Engineer: How does an antibody grip a site where strands and loops mix greasy side chains with histidines, a lysine and exposed backbone? The target is a Cupin 2 conserved barrel domain-containing protein from Alphaproteobacteria.

Target sequence: MDRQTFEAELKRDGYEVATNTTPGVKVNPEHSHPFDVRAMVVQGAITITSGSETVTYKQGDTWDLARGCLHSESYGPEGAVVLFGRKM

Starting Fv: VH: QVQLVQSGAEVKKPGASVKVSCKASGFTSTSRFMHWVRQAPGQRLEWMGWIDTGIGLPIYDAKFQGRVTITRDTSASTAYMELSSLRSEDTAVYYCARTSNKDPESMVWGQGTLVTVSS VL: DIVMTQSPDSLAVSLGERATINCKSSQSLLDEMEGRNELAWYQQKPGQPPKLLIYWASTRASGVPDRFSGSGSGTDFTLTISSLQAEDVAVYYCKQSYNQWTFGGGTKVEIK

Here is the predicted structure of the unmutated complex.
């Protein structure tokens, strides 16, 4: 899915839209959010672990995380630019 | 109870290598990253790198790239840090550290391994 | 690389008085997607590994006394010990985890 279409869908569906740049190696330990998230990788890659499932998302890939969903994330040396929406 | 136990103190000559072991017990699979950090006498803590113990992929700080090798042996629940081409400024206490299951950013630390590099 | 600068290098404070330690990063530590700052404070006593006090700039770790608090966002952060106790004599470090780990230079806290 292209960035412009994804961003338009986020705004249509009432998400607060932003971008996040992680420049390199980072680990976010297991946590959850009190809000729903929809996200797309614009550049680089992010690896997300939830339960026993681990998935690496690359440019153009999207994912959703419902509020209260426990997960962790990691980034390699290339980091990532992520377009995301949060919905309270 | 989670615990990290490191190998004992080492004395090395310049140009040698040292390999420090760090044995883990009591950790869950979600706590899979092992960090290596050193501290020279009277100086700040210095991150050297980490390994994803699940897949065996290490990442190194640029300062140590080319001299450090971080590995693991999953059957022994042990991570290793090897530093080559030792210099006197590599004299430090070397720690392994891994996330605990208590708080985000909460770490279990090994007891530290003193490596002394002297002529 | 992210540079972490602590001030002061050392601090002498009377028992029961407030100690304030500052930490500045060369770039923002705010993870906008997660909604938090990737900044932690550690206490280290001689011959011991560091002990976590504060994570995400302002969240107190389990078992850490109420007199320890953290504040700040982006590039400027503060650790406050509201009423210094004898057991608080230590070196304090900030650490960023936004890109790898970088520790500050440390602040030695002593009884005046």
């Amino acid at each position: 899915m292209d960035r412009q279409t994804f961003e338009a869908e986020l705004k249509r569906d009432g998400y607060e839209v932003a971008t996040n740049t992680t420049p390199g190696v980072k680990v976010n330990p297991e946590h959850s959010h009190p809000f729903d998230v929809r996200a797309m990788v614009v550049q680089g890659a992010i690896t997300i672990t939830s339960g026993s499932e681990t998935v690496t998302y690359k440019q153009g890939d999207t994912w959703d995380l419902a509020r209260g969903c426990l997960h962790s994330e990691s980034y390699g040396p290339e980091g990532a630019v992520v377009l995301f929406g949060r919905k309270m | 109870q989670v615990q990290l136990v490191q190998s004992g103190a080492e004395v090395k000559k310049p140009g040698a290598s040292v390999k420090v072991s760090c044995k883990a017990s009591g950790f869950t699979s979600t706590s899979r990253f092992m960090h290596w950090v050193r501290q020279a006498p009277g100086q700040r803590l210095e991150w050297m790198g980490w390994i994803d113990t699940g897949i065996g992929l290490p990442i190194y700080d640029a300062k140590f790239q080319g001299r450090v090798t971080i590995t693991r042996d999953t059957s022994a629940s042990t991570a290793y840090m090897e530093l080559s081409s030792l210099r006197s400024e590599d004299t430090a206490v070397y720690y392994c550290a891994r996330t605990s299951n208590k708080d985000p950013e909460s770490m279990v630390w090994g007891q530290g391994t003193l490596v002394t590099v002297s002529s | 690389d992210i540079v972490m600068t602590q001030s002061p290098d050392s601090l002498a404070v009377s028992l029961g008085e407030r100690a304030t330690i500052n930490c500045k990063s060369s770039q923002s530590l705010l993870d906008e997607m997660e909604g938090r700052n990737e900044l932690a404070w550690y206490q280290q006593k001689p011959g011991q590994p560091p002990k976590l006090l504060i994570y995400w700039a302002s969240t107190r770790a389990s078992g850490v006394p109420d007199r320890f608090s953290g504040s700040g966002s982006g590039t400027d952060f503060t650790l406050t010990i509201s009423s210094l106790q004898a057991e608080d004599v230590a070196v304090y470090y900030c650490k960023q985890s936004y890109n790898q780990w970088t520790f500050g230079g440390g602040t030695k806290v002593e009884i005046k």

Analyst: It must cover nonpolar surface while satisfying polar groups. All structures and outcomes here are computed, not measured. Numbering is sequential along each chain; binder residues carry VH or VL, and unprefixed residues are the target's. Each trial builds on the best design so far, the reference.

Engineer: The first trial combines VH W50K, VL E32I and VL E34R. VH Trp50 covers Val25 and Val27, VL Glu32 has a backbone hydrogen bond with Asn20, and VL Glu34 hydrogen-bonds to His31 and His33. True or false: these substitutions favor binding.

Analyst: False; predicted binding is far worse, with no reliable pose. Losing aromatic cover or reversing the charge beside the histidines could be responsible.

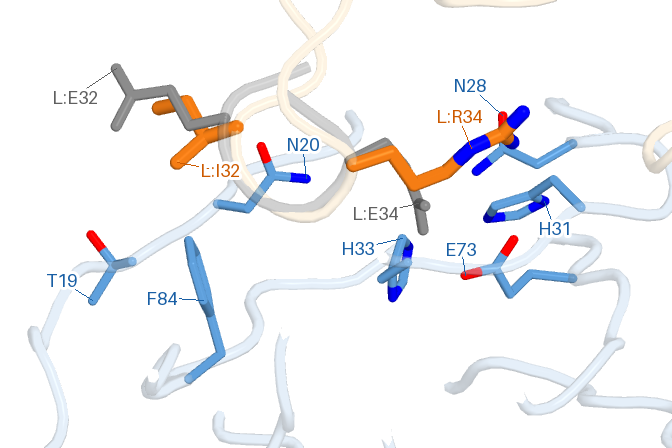
VL E34R and E32I overlaid on the earlier pose near Asn20, His31 and His33, with old side chains gray, new ones orange and target residues blue. Throughout, dashed lines are the polar contacts of just the one model drawn; the text goes by what most predictions agree on, which may be fewer bonds.

Engineer: VL Asp31 forms a salt bridge with Lys26, VL Glu34 bonds to the histidines, and VL Gln100 pairs backbones with Val25. Should VL D31T, E34N and Q100S leave binding intact?

Analyst: They are predicted to weaken it greatly, and no placement is dependable. Removing both carboxylates may cost polar anchors.

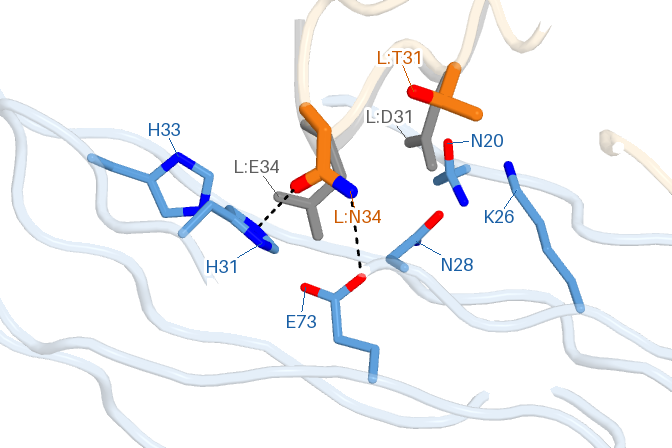
VL E34N and D31T near Lys26, His31 and His33.

Engineer: VH Arg32 grazes Thr54. VL Tyr98 and VL Asn99 touch Pro23 and bond to the backbones of Thr21 and Val25, respectively. Is VH R32G with VL Y98H and N99R better, worse or the same?

Analyst: Much worse, in prediction. The pose is uncertain, so disruption of those bonds is only a guess.

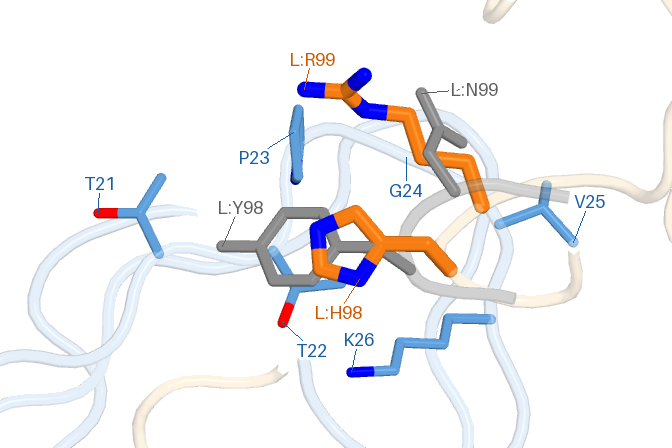
VL N99R and Y98H beside Thr21 through Lys26.

Engineer: VL Asp31 and VL Glu38 both form salt bridges with Lys26. Are VL D31N and E38S predicted to weaken binding?

Analyst: Yes, predicted binding is far weaker, without a settled pose. The lysine probably loses its countercharges.

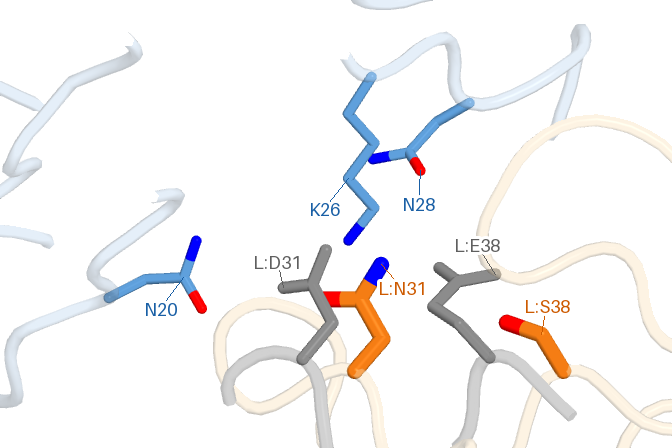
VL D31N and E38S near Asn20, Lys26 and Asn28.

Engineer: VL D31Q and Y98V replace a Lys26 partner and the ring resting on Pro23 and bonding to Thr21. Does the grip weaken or strengthen?

Analyst: The modelled grip weakens sharply, and no convincing complex emerges. Glutamine lacks the charge and valine the reach; either could matter.

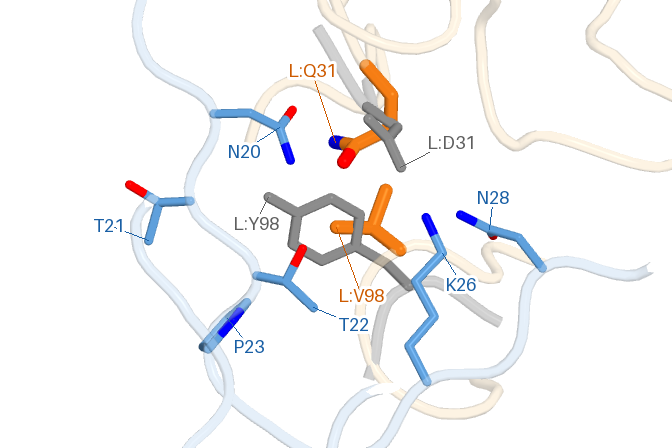
VL Y98V and D31Q near Thr21, Pro23 and Lys26.

Engineer: VH Phe33 lies against Val27, while VL Tyr98 and VL Asn99 hold the backbone around Pro23. Is VH F33N with VL Y98L and N99Q predicted to bind more strongly?

Analyst: Yes, it is, and it becomes the reference. VH Asn33 only brushes Val27 and Pro29. VL Leu98 and VL Gln99 still touch Pro23 but lose their predecessors' hydrogen bonds, while VH Trp47 takes over Val25 from VH Trp50. These contacts do not clearly explain the gain.

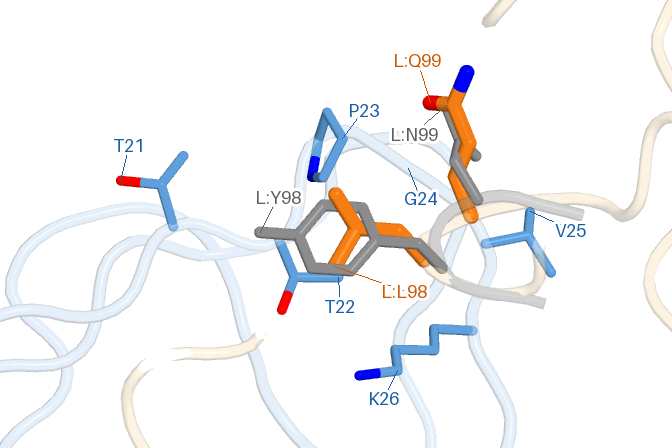
VL N99Q and Y98L beside Pro23, Gly24 and Val25.

Engineer: VL Leu30 has no lasting contact, and VL Glu32 has its backbone bond with Asn20. True or false: VL L30M and E32Q favor binding.

Analyst: True in prediction, and both carry forward. VL Met30 grazes Asn20. VL Gln32 keeps the bond and settles against Asn20 and Phe84, while VL Asp31 gains a bond to Asn20 and VL Met33 loses one. A neutral amide may suit the aromatic neighbor better, though neither substitution is isolated.

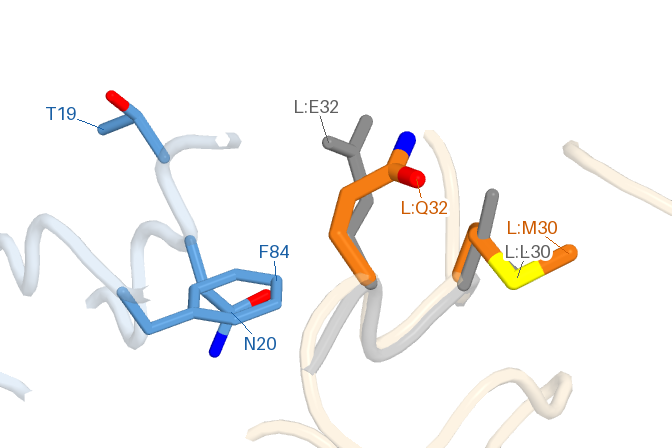
VL E32Q and L30M near Thr19, Asn20 and Phe84.

Engineer: VH Thr30 skims Glu30, VH Ile59 contacts Val25 and Pro77, and VL Gln99 meets Pro23 and Gly24. Should VH T30W, VH I59G and VL Q99N change binding?

Analyst: Yes, predicted binding changes much for the worse. Neither new VH residue holds a contact. VL Asn99 regains its Val25 bond, but VL Gln100 loses one. Glycine may leave a hydrophobic gap.

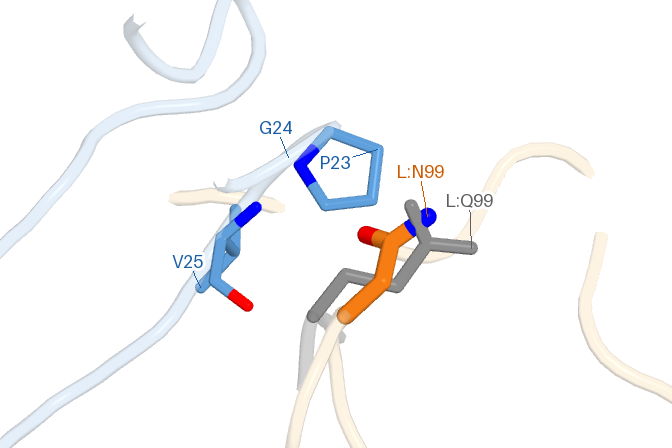
VL Q99N beside Pro23, Gly24 and Val25.

Engineer: VH Arg32 brushes Thr49 and Thr54; VL Met33 rests on Asn20 and Phe84. How does VH R32H with VL M33S compare?

Analyst: Computed binding is far worse, with no trustworthy pose. Serine is plausibly too small and polar to replace methionine against Phe84.

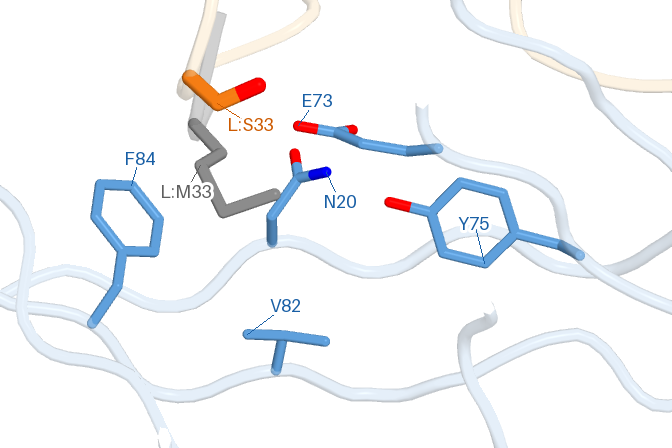
VL M33S near Asn20, Val82 and Phe84.

Engineer: VH Lys102 has no stable partner, VL Met33 meets Asn20 and Phe84, and VL Leu98 touches Pro23. Would VH K102Y with VL M33F and L98Y be expected to bind less well?

Analyst: Yes, predicted binding is much weaker, and the pose is unresolved. Rigid phenylalanine may not fit where methionine can bend.

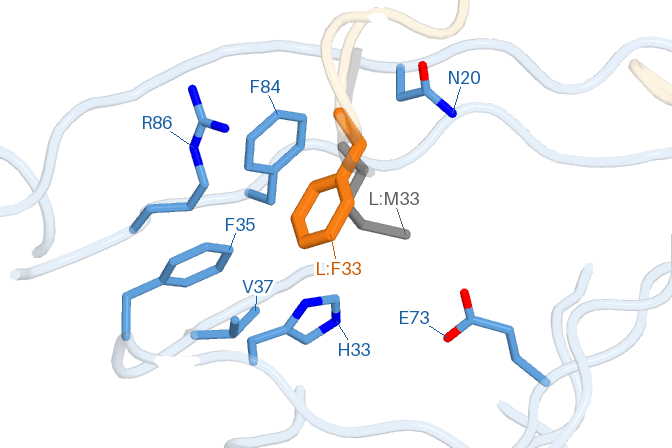
VL M33F near His33, Phe35, Val37 and Phe84.

Engineer: VH Ile55 makes no steady contact, VL Asp31 engages Asn20 and Lys26, and VL Glu34 bonds to His31 and His33. Does VH I55N with VL D31G and E34G weaken or strengthen the grip?

Analyst: It greatly weakens the predicted grip, leaving no reliable placement. The glycines remove polar partners and may loosen the loop.

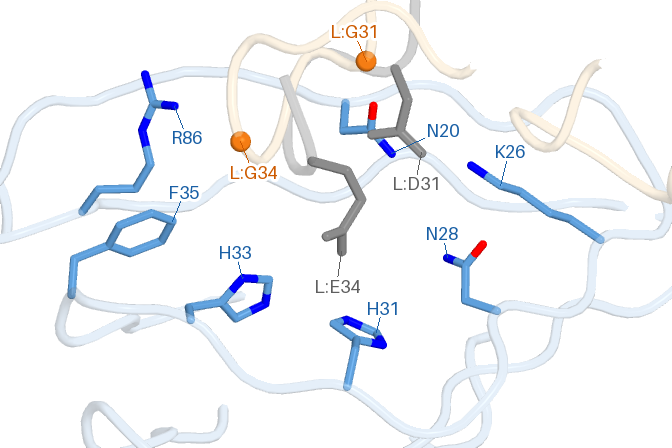
VL E34G and D31G near Asn20, Lys26, His31 and His33.

Engineer: VH Lys102 remains unengaged, VL Leu98 touches Pro23, and VL Gln99 meets Pro23 and Gly24. Is VH K102Y with VL L98Y and Q99I predicted to bind more strongly?

Analyst: Yes, predicted binding is far stronger, making this the reference. In a shifted pose, VH Tyr102 lies against Asn28, Pro29 and His31. VL Tyr98 bonds to Thr21's backbone and has a backbone bond with Lys26. VL Ile99 covers Pro23, Gly24 and Lys26, and VL Met33 reaches His33 and Phe35. Broader nonpolar burial probably helps. Both tyrosines also appeared in the unfavorable VL M33F trial, suggesting that keeping methionine, adding isoleucine, or both make the difference.

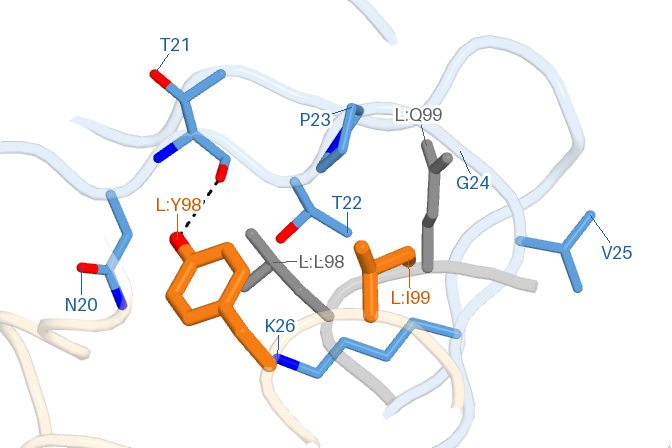
VL Q99I and L98Y near Thr21, Pro23, Gly24 and Lys26.

Engineer: VH Met107 lacks a steady contact, VL Gln32 meets Thr19, Asn20 and Phe84, and VL Ile99 covers the Pro23 loop. True or false: VH M107Y with VL Q32N and I99N favors binding.

Analyst: False; modelled binding falls steeply. The pose moves, and VH Tyr107 finds no partner. VL Asn32 loses Thr19, VL Asn99 loses Lys26, and VL Met33 leaves His33 and Phe35. The small amides probably provide too little packing.

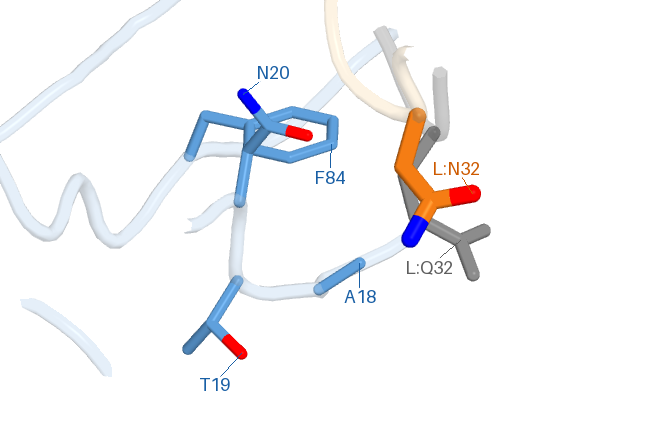
VL Q32N near Thr19, Asn20 and Phe84.

Engineer: VH Ile59 touches Val25; VL Ile99 spans Pro23, Gly24 and Lys26. Should VH I59V and VL I99V leave binding intact?

Analyst: No, a large loss is predicted. The pose shifts, VH Val59 loses steady contact, and VL Val99 merely grazes Lys26. Each is just one carbon smaller, so reach seems to matter at one or both positions.

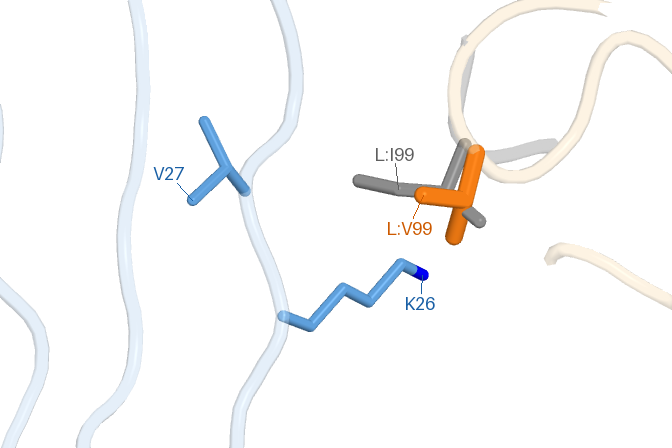
VL I99V near Lys26 and Val27, with the old binder overlaid on the new pose.

Engineer: VL Met30 brushes Asn20, VL Asp31 bonds to it, and VL Tyr98 bonds with Thr21 and Lys26. Are VL M30E, D31E and Y98N together better, worse or the same?

Analyst: Far worse, by prediction. In an altered pose, VL Glu30 is unengaged and VL Glu31 retains Asn20. VL Asn98 adds a Lys26 bond but loses Thr21. The missing ring or the extra negative charge may be responsible.

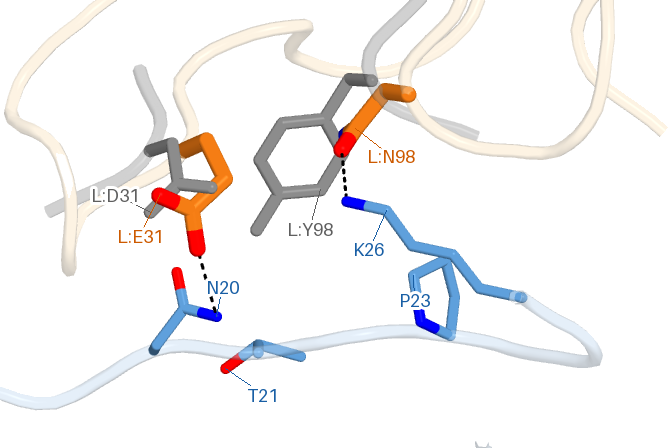
VL Y98N and D31E near Asn20, Thr21 and Lys26.

Engineer: Which design is best overall?

Analyst: The one carrying VH F33N and K102Y with VL L30M, E32Q and N99I, and with VL Tyr98 restored. It is predicted to bind far better than the start.

Final Fv: VH: QVQLVQSGAEVKKPGASVKVSCKASGFTSTSRNMHWVRQAPGQRLEWMGWIDTGIGLPIYDAKFQGRVTITRDTSASTAYMELSSLRSEDTAVYYCARTSNYDPESMVWGQGTLVTVSS VL: DIVMTQSPDSLAVSLGERATINCKSSQSLMDQMEGRNELAWYQQKPGQPPKLLIYWASTRASGVPDRFSGSGSGTDFTLTISSLQAEDVAVYYCKQSYIQWTFGGGTKVEIK

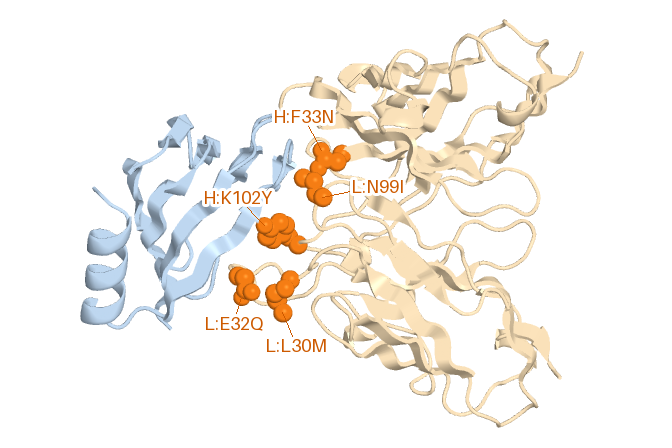
The final complex, with the target pale blue, the binder pale orange and side chains differing from the start as orange spheres.

Engineer: What does this target want from a binder?

Analyst: The predictions favor close nonpolar packing bordered by hydrogen bonds, though substitutions came in groups, so individual roles are inferred. Flexible VL Met33 fits against His33, Phe35, Val37, Phe84 and Arg86. Beside it, neutral VL Gln32 covers Thr19 and Phe84, while acidic VL Asp31 and VL Glu34 bond to Asn20 and His33, respectively. Aromatic VL Tyr98, hydrophobic VL Ile99 and polar VL Gln100 hold the stretch from Thr21 to Lys26. VH Ile59 covers Val25, VH Trp50 and VH Asp52 meet Val27, and VH Tyr102 adds a ring beside Pro29.

The predictions disfavor combinations that strip the VL acids, shorten the isoleucines, or replace VL Met33 with a small polar group or a rigid ring.